# Side-chain changes in a minibinder against a rhodanese domain

The starting design is a 69-residue minibinder that rests two helices on a rhodanese domain-containing protein from Gammaproteobacteria.

Target: MKVMYRFYQLVIVLSLFTMTACGLKSNLKADLPDKKRTELELYLTATEAYDLLKKDGKNILFIDVRTQAEVVSLGMPTFADANVPYLRKKQNENKKDLVVVNNDFVPAVEARLKEKGLHKQSTVLLICHQGNRSARATNALAGVGYKKVYHVTDGVTGWKKSDLPWADDTQ

Starting design: DELEELSDDEFDTLREIVEVHIEDNGEEDLPAGVDLGDREAFIEFLRRHRERYREFIEGAVRLHRRRLQ

In silico complex, binder last:
Amino acid sequence: MKVMYRFYQLVIVLSLFTMTACGLKSNLKADLPDKKRTELELYLTATEAYDLLKKDGKNILFIDVRTQAEVVSLGMPTFADANVPYLRKKQNENKKDLVVVNNDFVPAVEARLKEKGLHKQSTVLLICHQGNRSARATNALAGVGYKKVYHVTDGVTGWKKSDLPWADDTQ
Amino acid sequence: DELEELSDDEFDTLREIVEVHIEDNGEEDLPAGVDLGDREAFIEFLRRHRERYREFIEGAVRLHRRRLQ
Repeated sequence: MKVMYRFYQLVIVLSLFTMTACGLKSNLKADLPDKKRTELELYLTATEAYDLLKKDGKNILFIDVRTQAEVVSLGMPTFADANVPYLRKKQNENKKDLVVVNNDFVPAVEARLKEKGLHKQSTVLLICHQGNRSARATNALAGVGYKKVYHVTDGVTGWKKSDLPWADDTQ
Repeated sequence: DELEELSDDEFDTLREIVEVHIEDNGEEDLPAGVDLGDREAFIEFLRRHRERYREFIEGAVRLHRRRLQ
């Protein structure tokens, strides 16, 4: 009986040590606002995203998930492969405008993967204005089985603040 | 005042951007009982928050006035 009790004590101590190590990594990510956190926990700042895209961009689908109105009026990152809005306006039955999730978001991302010669297991990188929509968009992709979806936590705000390449495509 | 002189296209573009921004980031700055679907209320909201939305205002204006040139 005493040998079993001491073995149990050792297992408990090892479990606590493991939890402490996991807690330390969680503390390094604790500075992100909750709205920017994702199920996959894959995060890049704008400068980290730019460095990755320079190195490996042909193997990454980089999507701006802002509205078309934002992109056409303000531009988007030069490296972005496409604009695929996550939120859109919808007029309801009472002619009242609503902001809703774009039901075509996931299929449109899938189409852009195919167009670039990529697949569901490829790296996807999402950017929006400040990192809130892109976190939600990441979770939408994770919910259908995507495993390598990053988002830019400081958004195009961070991208422009860091003076990274920008395309203003006002027509 | 530039906000009073917005064309219908400029106003529609700007309202879409701002409404999505509010939905995405929260609306803690909205006065109680304000209907942003009303043009006058929306313009007054933007006037009150001009610096926060300056980039959006300038972008919407630039987009539509560039096409006229």

Helix 1 of the binder lies across target residues Ala69, Glu70, Leu87, Lys89, Val99 and Arg133. Helix 2 covers the target's Val72 to Leu74 and reaches His129, Lys160 and Thr170.

Structures and outcomes here are all computed, with no assay behind any verdict. Each mutant carries one change to the binder and is compared with the template, the best design so far.

## 1. p.Asp24Asn

The change p.Asp24Asn is predicted to weaken binding. In helix 1, Asp24 forms a salt bridge with target Arg133 and a hydrogen bond to its backbone. Neutral asparagine loses both, and probably cannot make up for them with its new hydrogen bond to target Arg136 and packing on Leu87. The starting design remains the template.

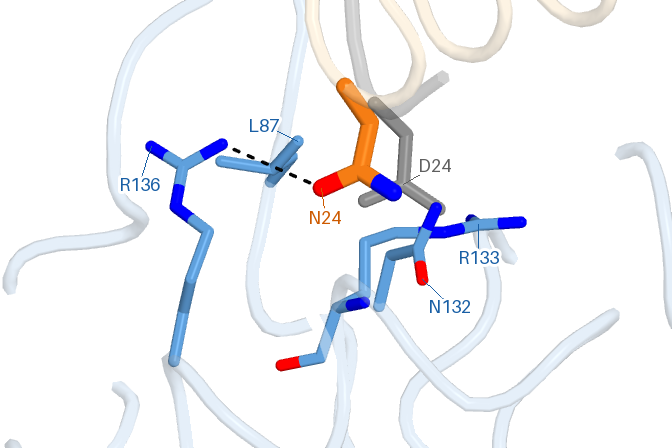
Close-up of p.Asp24Asn with Leu87, Asn132, Arg133 and Arg136, showing the old side chain in gray, the new in orange and target residues in blue. Here and below, any dashes link polar atoms that lie close in one sampled model; some don't hold up in repeat predictions, and the text doesn't count them.

## 2. p.Val20Asn

With p.Val20Asn, binding is predicted to weaken greatly. Val20, in helix 1, nestles among the target's Thr67, Leu87, Val99 and Arg133. The mutant cannot be placed reliably on the target, so its contacts are unknown, but a polar amide plausibly suits this largely nonpolar site poorly.

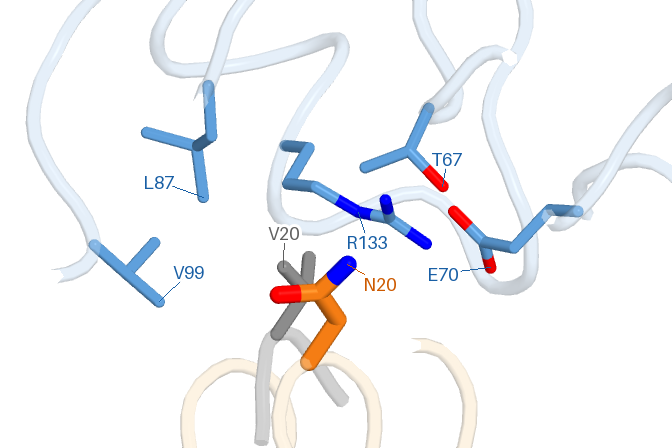
The p.Val20Asn site with target Thr67, Glu70, Leu87, Val99 and Arg133.

## 3. p.Phe56Tyr

Adding a hydroxyl through p.Phe56Tyr is expected to hurt. Phe56, in helix 2, lies against target Leu74 and His129. Tyrosine keeps the leucine contact but hydrogen-bonds to the histidine instead of packing on it, while binder Glu16 loses contact with target Ala69. The new bond may not repay the lost packing.

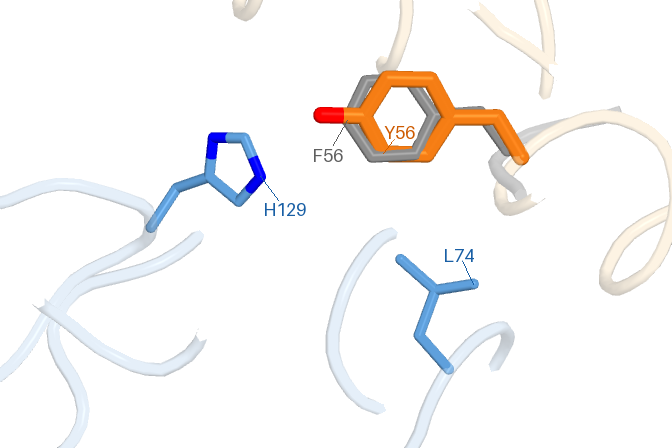
The p.Phe56Tyr change beside target Leu74 and His129.

## 4. p.Ala60Pro

The p.Ala60Pro mutant is predicted to bind far more weakly. Both residues only graze target Ser73, so the likelier cause lies in the backbone. Proline lacks the amide hydrogen that a helix needs and may distort helix 2. Consistent with this, binder Leu63 loses its contact with target Val72.

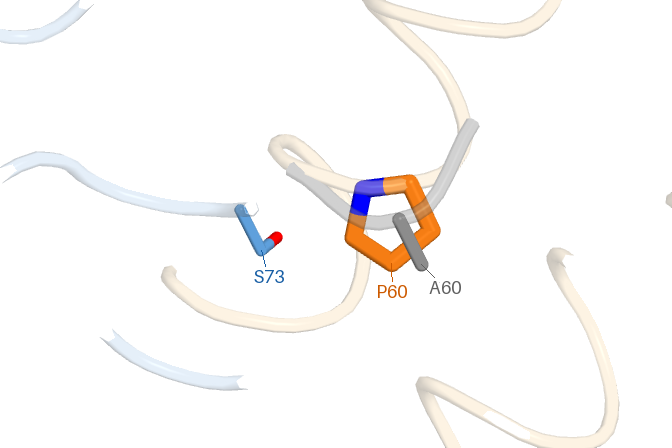
Close-up of p.Ala60Pro near target Ser73.

## 5. p.Ile17Phe

The change p.Ile17Phe is predicted to be harmful. Both side chains rest on target Ala69 and Glu70, so the ring finds no new partner. Elsewhere, binder Arg15 and Glu19 gain packing on target Asp97, while binder Glu16 and Arg66 lose packing on Ala69 and Thr170. The bulkier residue may shift how helix 1 sits.

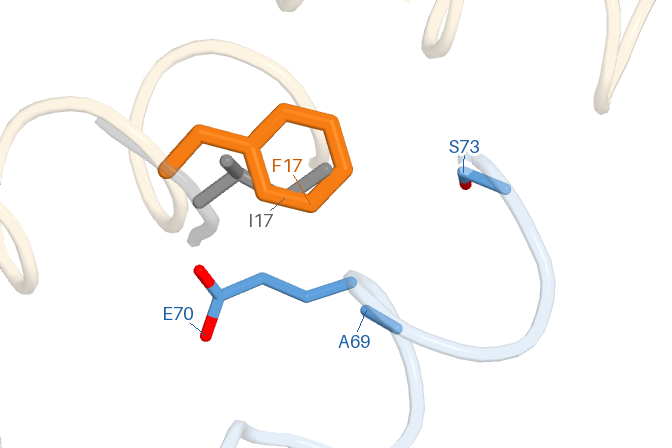
The p.Ile17Phe site with target Ala69, Glu70 and Ser73.

## 6. p.Glu55Leu

Weaker binding is predicted for p.Glu55Leu. From helix 2, Glu55 packs against target Leu74 and pairs with Lys160. Leucine cannot form the salt bridge and, although hydrophobic, hardly reaches Leu74. It appears to surrender a polar interaction for nothing in return.

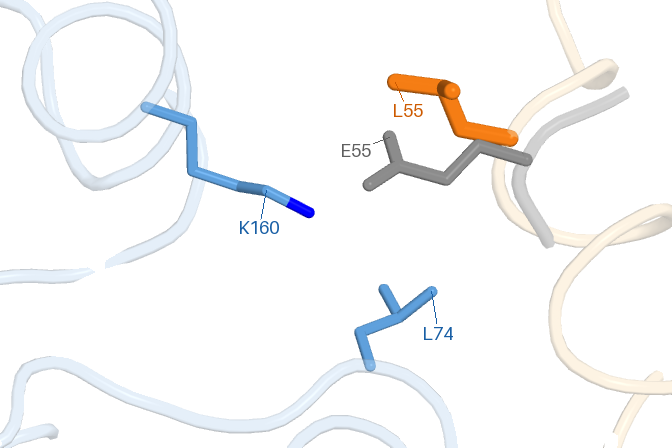
The p.Glu55Leu change with target Leu74 and Lys160.

## 7. p.Thr13Ile

The change p.Thr13Ile is predicted to strengthen binding. Thr13, in helix 1, only brushes target Ala69, whereas the longer, nonpolar isoleucine packs against it, a likely source of the gain. Helix 2 adjusts too: binder Glu55 trades packing on target Leu74 for a hydrogen bond to His129, and binder Leu63 loses contact with target Ser73. This mutant becomes the template.

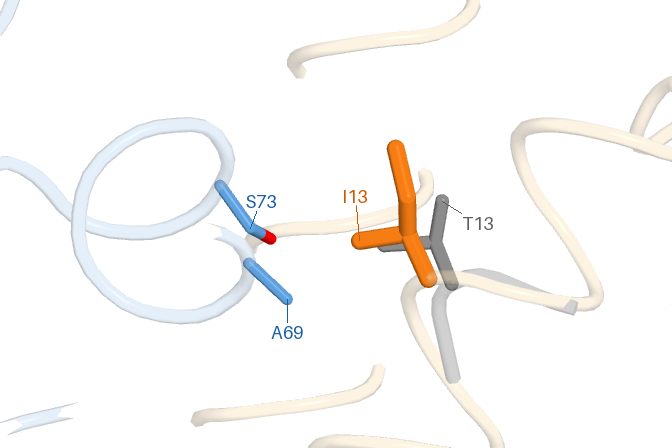
Close-up of p.Thr13Ile with target Ala69 and Ser73.

## 8. p.Glu23Val

The change p.Glu23Val is predicted to be harmless. Glutamate and valine both pack on target Val99 from helix 1, suggesting that this contact needs only some hydrocarbon surface. With no clear gain, the template keeps Glu23.

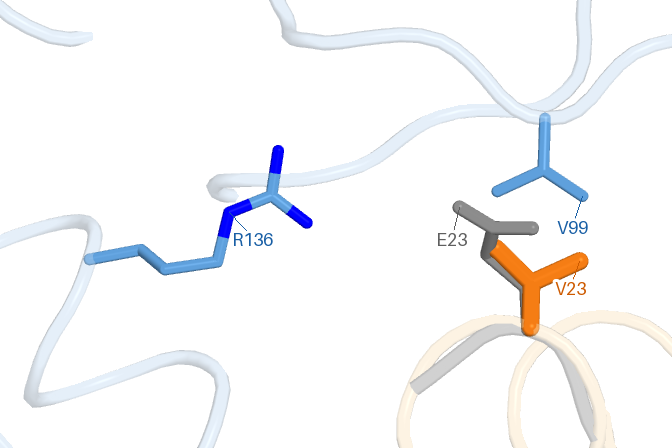
The p.Glu23Val site with target Val99 and Arg136.

## 9. p.Arg62Lys

Little difference is expected from p.Arg62Lys. Arg62, in helix 2, leans on target Thr170, while lysine instead forms a salt bridge with target Asp168. Binder Arg66 also picks up target Gln171. The exchanges seem to balance, and Arg62 stays.

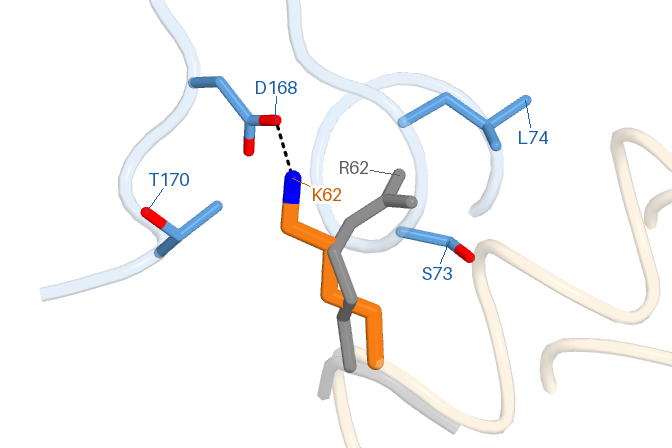
The p.Arg62Lys change with target Ser73, Leu74, Asp168 and Thr170.

## 10. p.Glu19Tyr

The p.Glu19Tyr mutant is predicted to bind about as well as the template. Glu19, in helix 1, pairs with target Lys89 but also sits near the negative charge of Asp97. Tyrosine removes both attraction and repulsion and packs on Asp97. These effects may cancel, and the change is not kept.

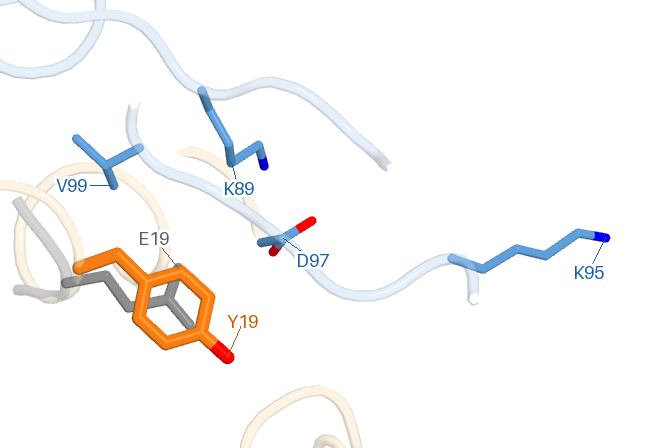
Close-up of p.Glu19Tyr with target Lys89, Lys95, Asp97 and Val99.

## 11. p.Gly59Thr

The change p.Gly59Thr is expected to hurt badly. Gly59, in helix 2, lightly touches target Ser73 and Leu74. Threonine packs on Leu74, but binder Ile13 loses target Ala69 and binder Glu55 loses its hydrogen bond to target His129. Despite new contacts from binder Glu19 and His21, the branched side chain seems to wedge the binder out of position.

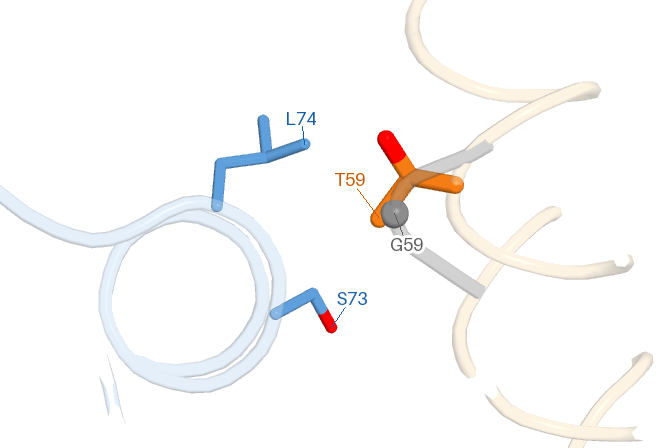
The p.Gly59Thr site beside target Ser73 and Leu74.

## 12. p.Gly59Ala

For p.Gly59Ala, the predicted effect is harmful, though less so than with threonine. Alanine also packs on target Leu74 and costs the same Ile13 and Glu55 contacts, even as binder Glu23 gains a salt bridge to target Arg136. The penalty grows with side-chain size, suggesting that even a methyl group crowds this spot.

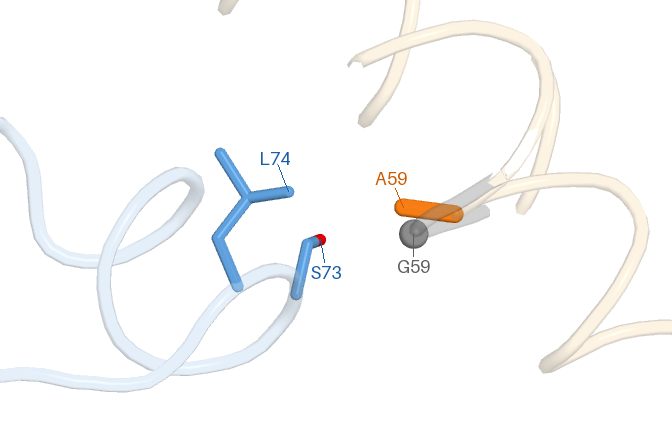
The p.Gly59Ala change beside target Ser73 and Leu74.

## 13. p.Leu63Met

The change p.Leu63Met is predicted to be neutral. Leu63, in helix 2, packs on target Val72, and methionine settles on neighboring Ser73 instead. A flexible nonpolar side chain of similar size apparently serves as well. The template retains leucine.

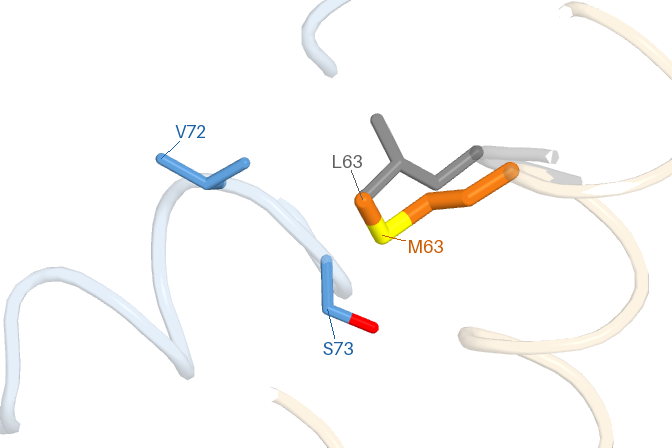
Close-up of p.Leu63Met with target Val72 and Ser73.

## 14. p.Leu63Asn

A large loss of binding is predicted for p.Leu63Asn. Asparagine hydrogen-bonds to both the side chain and backbone of target Ser73, but the packing on Val72 disappears, as does that of binder Ile13 on target Ala69. Since methionine is tolerated, this position probably needs nonpolar bulk more than hydrogen bonds.

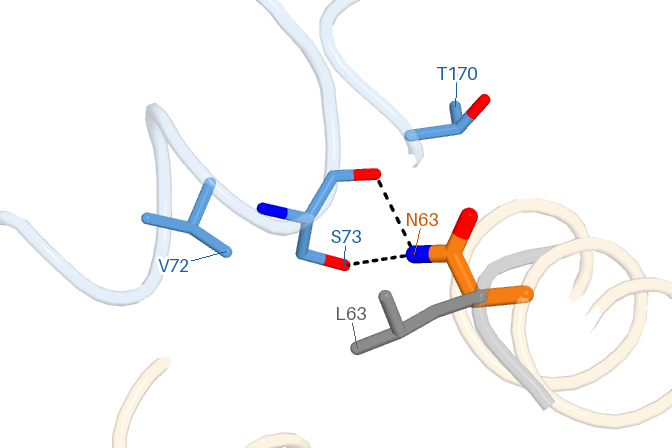
The p.Leu63Asn site with target Val72, Ser73 and Thr170.

## 15. p.Glu19Ile

The change p.Glu19Ile is predicted to be helpful. Like tyrosine, isoleucine gives up the salt bridge to target Lys89 and removes the like charge near Asp97. However, it packs on Lys89 and Val99 as well as Asp97, and this broader fit may explain the difference. Binder Val20 gains packing on target Leu87 and binder Glu23 pairs with target Arg136, while binder Glu55 loses its salt bridge to Lys160. This mutant becomes the template.

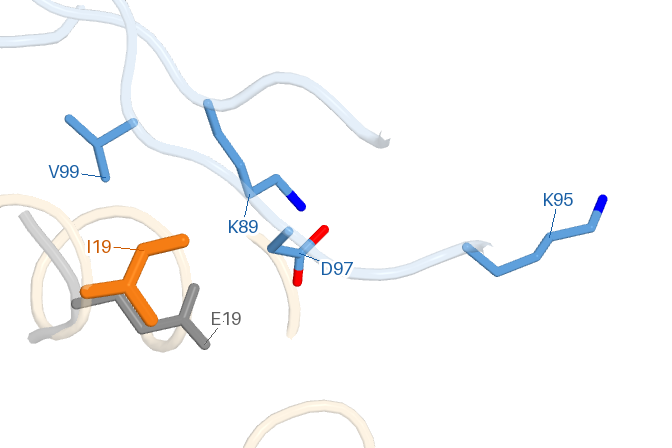
The p.Glu19Ile change with target Lys89, Lys95, Asp97 and Val99.

## 16. p.Glu28Gln

No appreciable effect is predicted for p.Glu28Gln. The position lies in a binder loop, where neither side chain makes lasting contact with the target, so its charge presumably matters little. Glu28 stays.

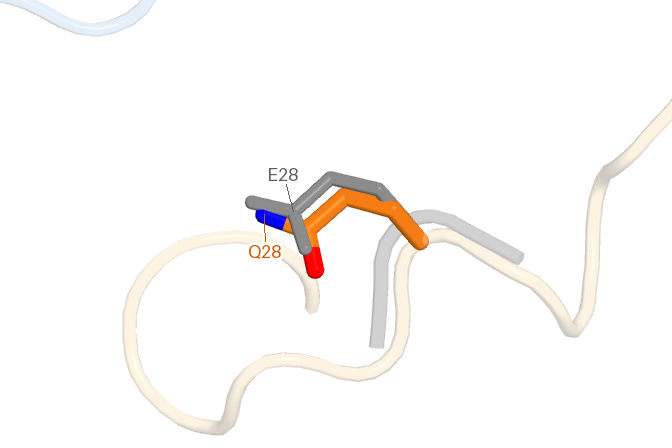
Close-up of p.Glu28Gln, with no target residue near enough to draw.

## What the target wants from a binder

The best design carries p.Thr13Ile and p.Glu19Ile. It is predicted to bind far better than the starting design, and its interface is modelled with confidence.

Final design: DELEELSDDEFDILREIVIVHIEDNGEEDLPAGVDLGDREAFIEFLRRHRERYREFIEGAVRLHRRRLQ

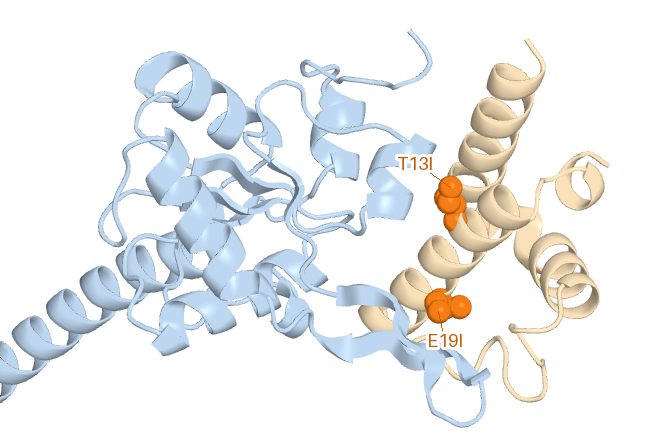
The final complex, with the target in pale blue, the binder in pale orange and the changed side chains as orange spheres.

On helix 1, the predictions favor branched aliphatic side chains: Ile13 and Ile17 over target Ala69, Ile19 across target Lys89, Asp97 and Val99, and Val20 among target Thr67, Leu87, Val99 and Arg133. They also favor the negative charge of Asp24 against target Arg133.

On helix 2, they favor Phe56 against target Leu74 and His129, leucine or methionine at position 63 beside target Val72 and Ser73, and glutamate at 55, which ends up hydrogen-bonded to target His129. Position 59 does best as glycine, probably because it allows a close approach: in the final model, the backbones of binder Gly59 and Ala60 hydrogen-bond to target Ser73. Binder positions 23, 28 and 62 tolerate the changes tried.

The predictions argue against asparagine at binder positions 20, 24 or 63, phenylalanine at 17, leucine at 55, tyrosine at 56, added bulk at 59 and proline at 60. Overall, they favor close nonpolar packing supported by a few well-placed charges, and a new hydrogen bond does not make up for losing either.